Engineer: The target is a YchJ-like middle NTF2-like domain-containing protein from Fusobacterium: MSNPKTALELMKARYEAYTKGNIEFIKNTHDPKTAKGIDWKEAEEWSKNSKWLGLEIVETIAGTQFDKEGIVEFKARYVDLISGEEVVHHERSYFVKKGRHWYYKGWLPIK

The starting design is a 92-residue minibinder: SELEELKDDEEDFNNDFESFEEVAEDVHALAKKGKLTEKQLAAHYKQYDDFLKSAGKLLKRLKKVGSKAPNEEKIIKNVFKKLAIAGKLVKV

The predicted pose of the binder on its target:
């Protein structure tokens, strides 16, 4: 529902937030320890200057309601409205649970 | 600094208690339905163990910082209160 219970649920909620330009949700669900240096204005511009075409989940590793860490590999497709080009954002995202809440922590190399 | 490390240890303790408490709620509900798996039960005990380690680390930090720790007595009382709650919740 409103509080994602798994890493996958959080990743999907963050994708939805990007499609709606809801950068506050993105900020609030980013692990503060890895959020330093993020240009949130640039993130908002990316969100709004993209026509989001869909999300594909490639793989999940752990990240269940019984875990404290999880990995979600996904592909998000969009049209860059500035260039007109279709782009695939492919990321292997790392998530951590602190207390009752999941947080995006960063990305890992694609294998 | 020692005081920053104390803050971090207290945060870890609180987070580990809350995570343990949430998993314990789910584990107890599954056990009541006869649907608790061995893997889920193992995760429950692992989170209890994590919480115990966080509590021990926090108590060691408090002993090292000593009377200079802000709210030392309150933190100690909270640690033992949470240990008692967790000890009841870990039992399935």
């Amino acid at each position: 529902m409103s509080n994602p219970k798994t890493a996958l649920e959080l990743m999907k909620a963050r994708y939805e937030a990007y499609t709606k330009g809801n950068i506050e949700f993105i900020k609030n669900t980013h692990d503060p320890k890895t959020a330093k240096g993020i240009d949130w204005k640039e993130a908002e511009e990316w969100s709004k200057n993209s026509k989001w075409l869909g999300l594909e989940i490639v793989e999940t590793i752990a990240g269940t309601q019984f875990d404290k860490e999880g990995i979600v590999e996904f592909k998000a497709r969009y049209v860059d409205l500035i260039s007109g080009e279709e782009v695939v954002h492919h990321e292997r995202s790392y998530f951590v649970k602190k207390g009752r809440h999941w947080y995006y922590k960063g990305w890992l190399p694609i294998k | 600094s020692e005081l920053e490390e104390l803050k971090d240890d207290e945060e870890d303790f609180n987070n580990d208690f809350e995570s343990f408490e949430e998993v314990a709620e789910d584990v107890h509900a599954l056990a009541k339905k006869g649907k608790l798996t061995e893997k889920q039960l193992a995760a429950h005990y692992k989170q209890y163990d994590d919480f115990l380690k966080s509590a021990g680390k926090l108590l060691k930090r408090l002993k090292k910082v000593g009377s200079k720790a802000p709210n030392e007595e309150k933190i100690i009382k909270n640690v033992f209160k949470k240990l008692a709650i967790a000890g009841k919740l870990v039992k399935v």

Where do they meet?

Analyst: At a lysine-rich site on the target, made of loop residues Lys5, Lys33, Gln65 to Lys68, Gly99 and Arg100, plus strand residues Lys97 and Lys98. The binder faces it with helices 1 and 2. All structures and effects on binding here are computed, and none is measured.

Engineer: Start with p.Glu21Gln/p.Glu25Asn. Both glutamates, on binder helix 1, form salt bridges with target Arg100.

Analyst: Computed binding goes down sharply, and no reliable pose emerges. Amides can hydrogen-bond but carry no charge, so lost attraction to Arg100 is the likely cause. The starting design remains the running best.

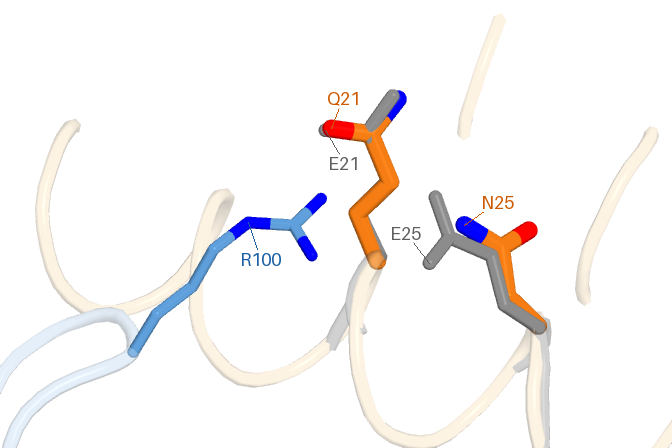
Close-up of p.Glu21Gln/p.Glu25Asn overlaid on the earlier pose near target Arg100, with old side chains gray, new ones orange and target residues blue. These views use one predicted model apiece and draw its polar contacts as dashes; the text counts only contacts that most of the models share.

Engineer: What about p.Val23Ile/p.Gln40Val/p.Gln47Asn? Val23 on helix 1 and Gln40 on helix 2 rest against target Phe66, and Gln47, also on helix 2, against target Lys68.

Analyst: This is predicted to be beneficial and becomes the running best. Ile23 and Val40 both contact Phe66, while Asn47 stays against Lys68 and adds a hydrogen bond to the Phe66 backbone. Binder Ser19 trades packing on target Gly99 for a hydrogen bond to its backbone, and binder Glu25 loses its salt bridge. A more hydrophobic surround for the ring and the new hydrogen bonds may all help, but no swap can be credited alone.

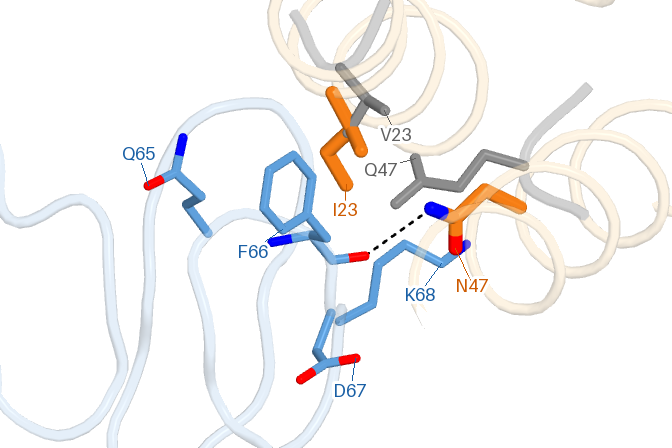
Close-up of p.Val23Ile/p.Gln47Asn with target Gln65, Phe66, Asp67 and Lys68.

Engineer: Next is p.Asp16Gln/p.Asn47Trp. Asp16 on helix 1 pairs with target Lys68, and Asn47 has that backbone hydrogen bond.

Analyst: The mutant is predicted to be strongly deleterious, with no dependable placement on the target. Glutamine gives up the charge facing Lys68, and tryptophan puts a bulky ring where a small amide fits. Either could be responsible.

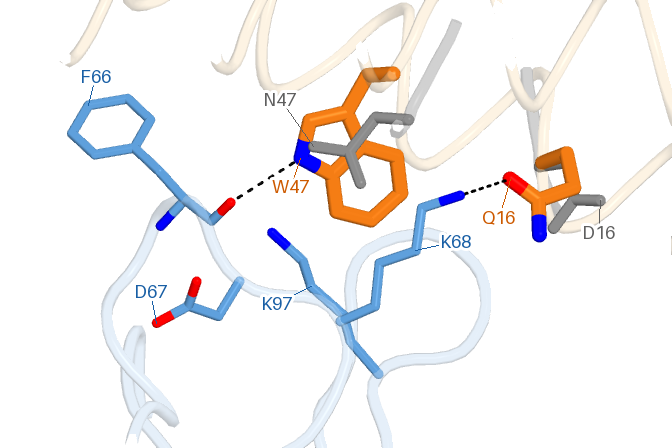
Close-up of p.Asp16Gln/p.Asn47Trp with target Phe66, Asp67, Lys68 and Lys97.

Engineer: And p.Asn15Pro/p.Ile23Val/p.Val27Lys, all on helix 1? Asn15 lies against target Lys98 and Gly99, with a backbone-to-backbone hydrogen bond to Gly99. Ile23 and Val27 touch target Phe66.

Analyst: Computed binding goes down a long way, and the pose is uncertain. Proline may distort the helix, and lysine brings a charge to a nonpolar contact. Val23 is the weaker suspect, since the starting design docks with it.

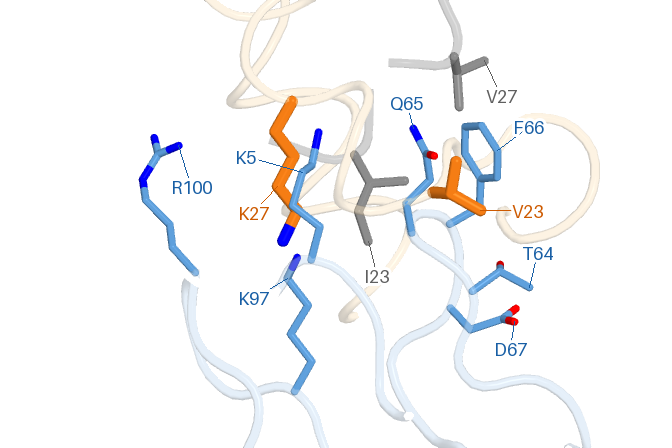
Close-up of p.Ile23Val/p.Val27Lys overlaid on the earlier pose, near target Lys5, Phe66 and Lys97.

Engineer: In p.Asp16Met/p.Leu30Gly, Asp16 has its salt bridge to target Lys68, and Leu30 on helix 1 leans on target Phe66. What happens?

Analyst: The pair is predicted to be highly deleterious, and no convincing complex forms. Methionine cannot make the salt bridge. Glycine leaves no side chain to cover the ring and tends to loosen helices, so both sites probably suffer.

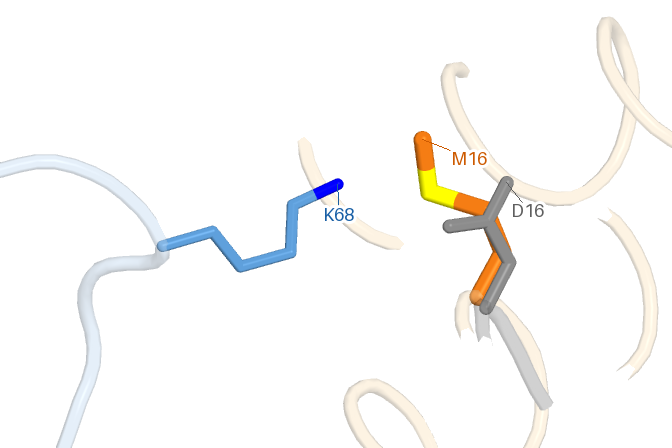
Close-up of p.Asp16Met with target Lys68.

Engineer: Consider p.Glu21Tyr/p.Ala43Glu/p.Asn47Phe. Glu21 pairs with target Arg100, Ala43 on helix 2 just grazes target Phe66 and Asp67, and Asn47 bonds to the Phe66 backbone.

Analyst: There is a large drop in computed binding and no trustworthy pose. Tyrosine lacks the charge for Arg100, and the phenylalanine side chain cannot donate a hydrogen bond. Glu43 may also crowd Phe66 or repel Asp67, so even a positive site may not welcome an acid everywhere.

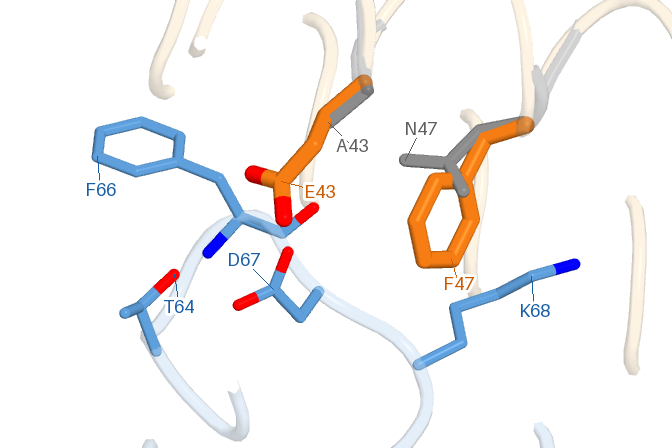
Close-up of p.Ala43Glu/p.Asn47Phe overlaid on the earlier pose, near target Phe66, Asp67 and Lys68.

Engineer: How does p.Asp16Ser/p.Ile23Thr fare? The old residues meet target Lys68 and Phe66, respectively.

Analyst: Computed binding goes down steeply, leaving the placement unresolved. Serine is uncharged, and threonine keeps isoleucine's branching but is smaller and more polar. Both the salt bridge and the cover over the ring plausibly matter.

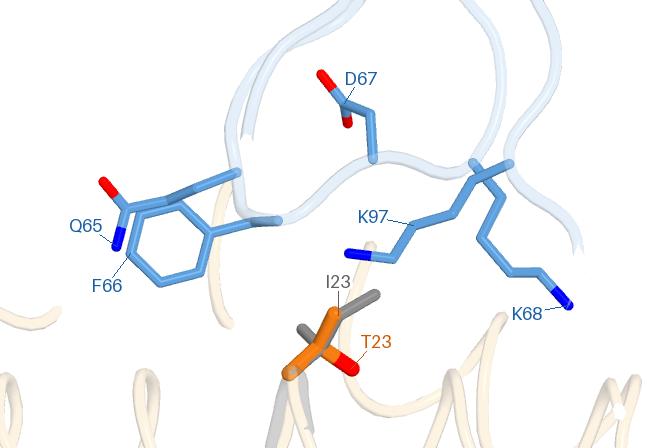
Close-up of p.Ile23Thr overlaid on the earlier pose, near target Phe66, Lys68 and Lys97.

Engineer: Take p.Glu22Asn/p.Val27Leu. Glu22 on helix 1 forms a salt bridge with target Lys97 and lies along Arg100. Val27 touches target Phe66.

Analyst: It is predicted to be severely deleterious, without a settled pose. Asparagine removes a negative charge between basic residues, which seems the simpler explanation. Leucine stays hydrophobic, though its different shape could also fit poorly.

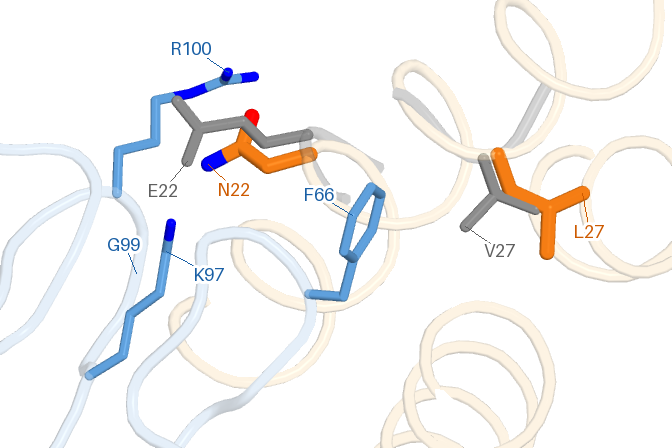
Close-up of p.Glu22Asn/p.Val27Leu overlaid on the earlier pose, near target Phe66, Lys97 and Arg100.

Engineer: What of p.Glu18Met/p.Leu83Ile? Glu18 on helix 1 sits against target Gly99, and Leu83 on helix 3 has no lasting contact with the target.

Analyst: Computed binding goes up, and both swaps enter the running best. Met18 still lies on Gly99, and Ile83 stays off the interface. Glu18 has no salt bridge to lose, and methionine's flexible, nonpolar chain may suit the exposed backbone at a glycine. Ile83 could also contribute through the binder's own packing.

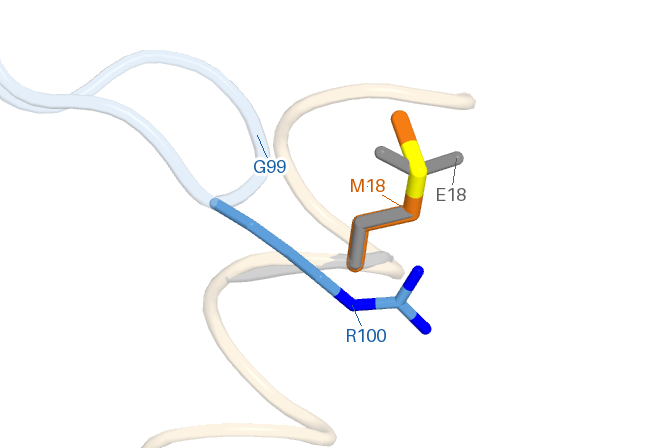
Close-up of p.Glu18Met with target Gly99 and Arg100.

Engineer: Now p.Tyr48His/p.Ala84Lys, on helices 2 and 3. Neither old residue consistently touches the target.

Analyst: This mutant is predicted to be deleterious and is set aside. The new residues also stay clear of the target, so contacts do not explain it. Altered helix packing or added positive charge might.

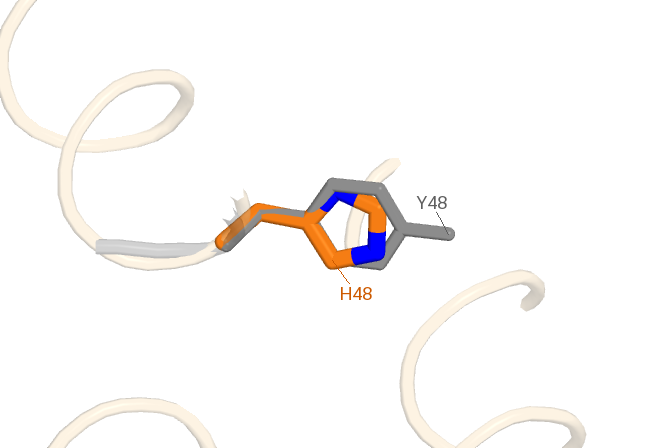
Close-up of p.Tyr48His, with no target residue near enough to draw.

Engineer: Then p.Glu21Lys/p.Asn78Ser. Glu21 pairs with target Arg100, while Asn78 on helix 3 is off the interface.

Analyst: Computed binding goes down heavily. Neither Lys21 nor Ser78 holds a contact with the target. Reversing the charge beside Arg100 probably turns attraction into repulsion, in keeping with the results for glutamine and tyrosine here, although each comes with other swaps.

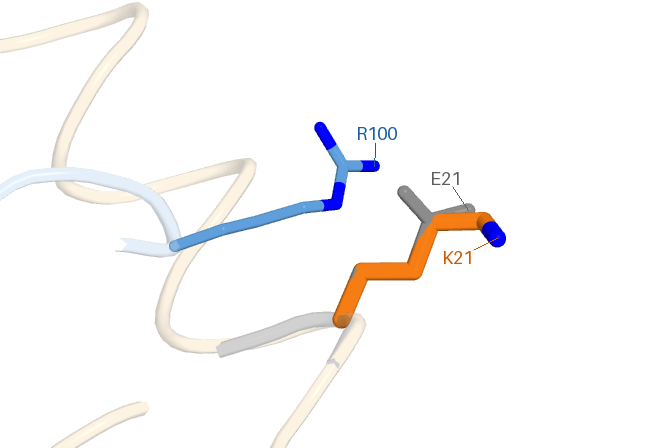
Close-up of p.Glu21Lys with target Arg100.

Engineer: And p.Phe80Tyr/p.Lys81Glu? Both sit on helix 3, without stable target contacts.

Analyst: The pair is predicted to be beneficial and joins the running best. Tyr80 and Glu81 make no regular contact either, so the interface offers no direct explanation. A more negative binder may suit this basic site, or the helical bundle may be better supported.

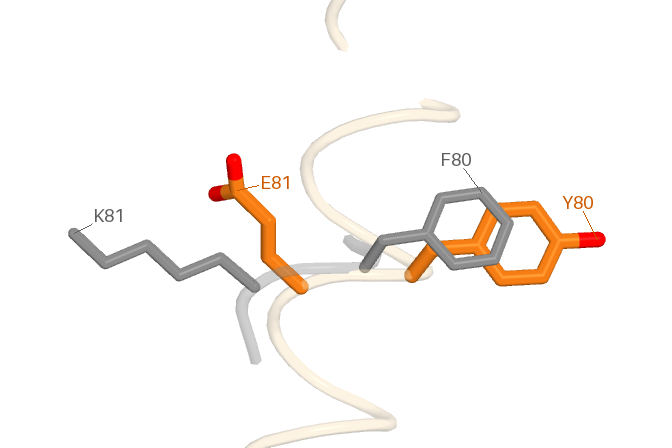
Close-up of p.Phe80Tyr/p.Lys81Glu, with no target residue near enough to draw.

Engineer: Next comes p.Val40Lys/p.Asn47Trp. Val40 touches the ring of target Phe66, and Asn47 bonds to its backbone while resting on Lys68.

Analyst: A large fall in computed binding follows, with no credible docking. Tryptophan at 47 again accompanies a lost pose, suggesting it is too bulky. Lys40 also puts a charge beside the ring, so the blame cannot be divided.

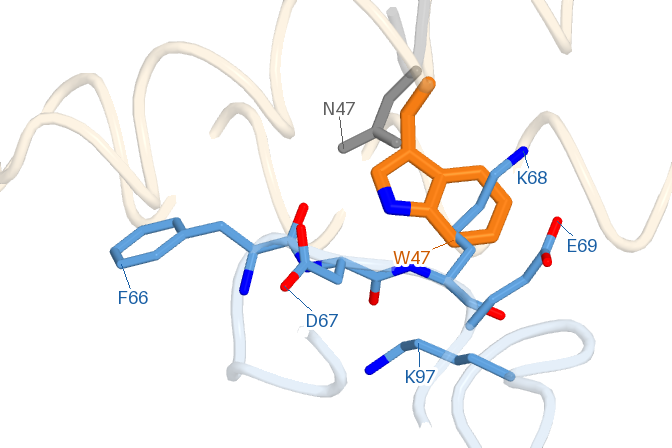
Close-up of p.Asn47Trp overlaid on the earlier pose, near target Phe66, Asp67 and Lys68.

Engineer: What about p.Glu22Arg/p.Asn47Tyr? Glu22 now forms salt bridges with target Lys97 and Arg100, and Asn47 still meets target Phe66 and Lys68.

Analyst: Computed binding goes down markedly, and the binder adopts another pose. Arg22 pairs with target Glu69 and lies against Tyr94 and Leu108, while Tyr47 hydrogen-bonds to the backbone of target Trp107. Charge reversal and extra bulk probably disfavor the original arrangement, and the new contacts do not compensate.

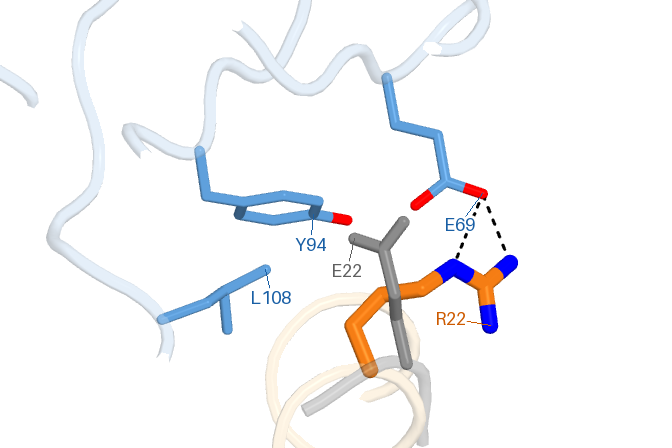
Close-up of p.Glu22Arg with target Glu69, Tyr94 and Leu108, the earlier binder overlaid.

Engineer: In p.Asn15Ser/p.Ile23Asn, Asn15 meets target Lys98 and Gly99, and Ile23 touches both Phe66 and Lys97 on the target. How does it do?

Analyst: It is predicted to be very deleterious, and no pose is well supported. Serine could in principle keep the backbone hydrogen bond, so suspicion falls more on Asn23. Like threonine, it puts a polar group against the ring, though neither swap appears alone.

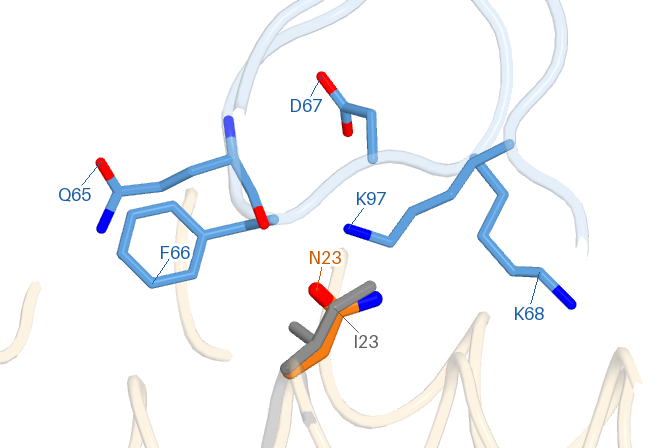
Close-up of p.Ile23Asn overlaid on the earlier pose, near target Phe66, Lys68 and Lys97.

Engineer: Take p.Ser19Ala/p.Glu21Trp/p.Asp26Ser, on helix 1. Ser19 touches target Lys68 and bonds to the Gly99 backbone. Glu21 pairs with target Arg100, and Asp26 pairs with target Lys5 while touching Phe66.

Analyst: Computed binding goes down substantially, and the binder docks differently. Ala19 and Ser26 have no persistent contacts, while Trp21 settles against target Thr34, Tyr94, Lys105, Gly106 and Leu108. Losing the hydroxyl and both charges likely undermines the original pose, and tryptophan may favor the other surface.

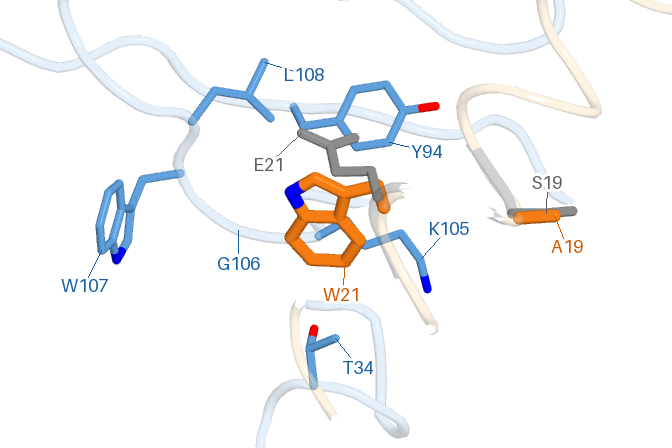
Close-up of p.Ser19Ala/p.Glu21Trp with target Thr34, Tyr94 and Lys105 to Leu108, the earlier binder overlaid.

Engineer: And p.Val40Gln/p.Ala42Lys, on helix 2? Val40 contacts target Phe66, and Ala42 is off the interface.

Analyst: The mutant is predicted to be deleterious. Gln40, the starting residue, still reaches Phe66 and Lys42 stays out of contact, but binder Asp26 loses its salt bridge with target Lys5. Valine may suit the ring better, or the added positive charge may be unwelcome.

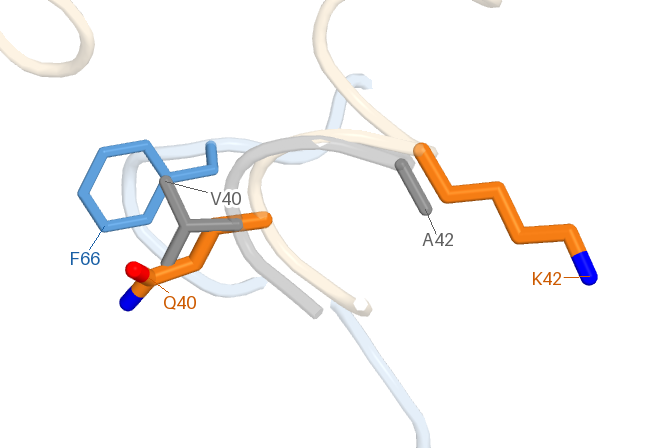
Close-up of p.Val40Gln/p.Ala42Lys with target Phe66.

Engineer: Consider p.Asp26Ser/p.Asn47Tyr. Asp26 meets target Lys5 and Phe66, and Asn47 meets the Phe66 backbone and Lys68.

Analyst: Computed binding goes down greatly, with no clear pose. Serine forfeits the salt bridge, and tyrosine probably cannot fit where asparagine hydrogen-bonds. Every mutant with an aromatic residue at 47 shows a large predicted loss, always alongside another swap.

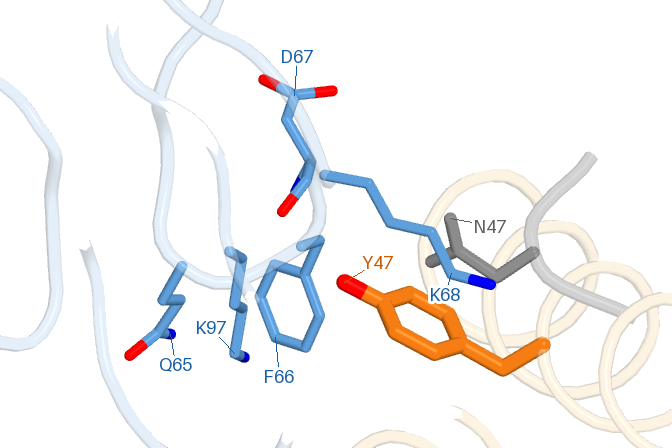
Close-up of p.Asn47Tyr with target Phe66, Asp67, Lys68 and Lys97.

Engineer: Which design is best overall?

Analyst: The one carrying p.Glu18Met/p.Val23Ile/p.Gln40Val/p.Gln47Asn/p.Phe80Tyr/p.Lys81Glu/p.Leu83Ile. Its computed binding is far above the starting design's, and its interface is predicted with confidence. Its sequence is: SELEELKDDEEDFNNDFMSFEEIAEDVHALAKKGKLTEKVLAAHYKNYDDFLKSAGKLLKRLKKVGSKAPNEEKIIKNVYEKIAIAGKLVKV

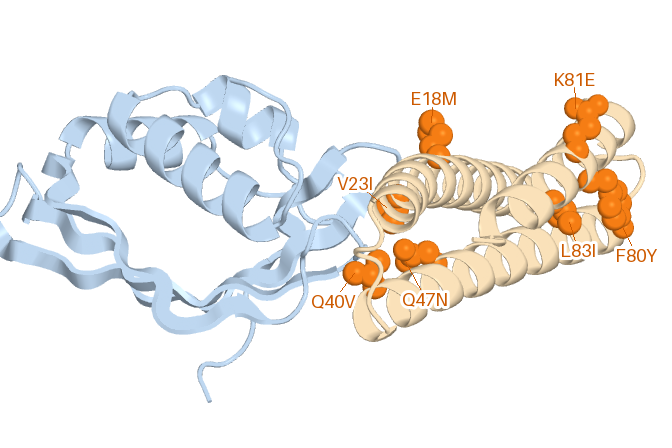
The whole final complex, with the target pale blue, the binder pale orange and side chains that differ from the start as orange spheres.

Engineer: So what does this target want from a binder?

Analyst: The predictions favor nonpolar cover for target Phe66, supplied by binder Ile23, Val27, Leu30, Val40 and Ala43. Around that they favor acids matched to the target's basic residues: Asp16 and Asp50 for Lys68, Glu21 for Arg100, Glu22 for Lys97 and Arg100, and Asp26 for Lys5. Small polar side chains suit the loop backbones, with binder Asn47 bonding to Phe66 and Ser19 to Gly99. Binder Asn15 and Met18 also lie against target Gly99, Asn15 with a backbone hydrogen bond.

They disfavor neutralizing or reversing those acids at 16, 21, 22 and 26, making the cover over Phe66 polar or charged, putting an aromatic ring at 47, and placing proline or glycine in helix 1. Because the swaps all come in groups, these patterns are firmer than the verdict on any single residue.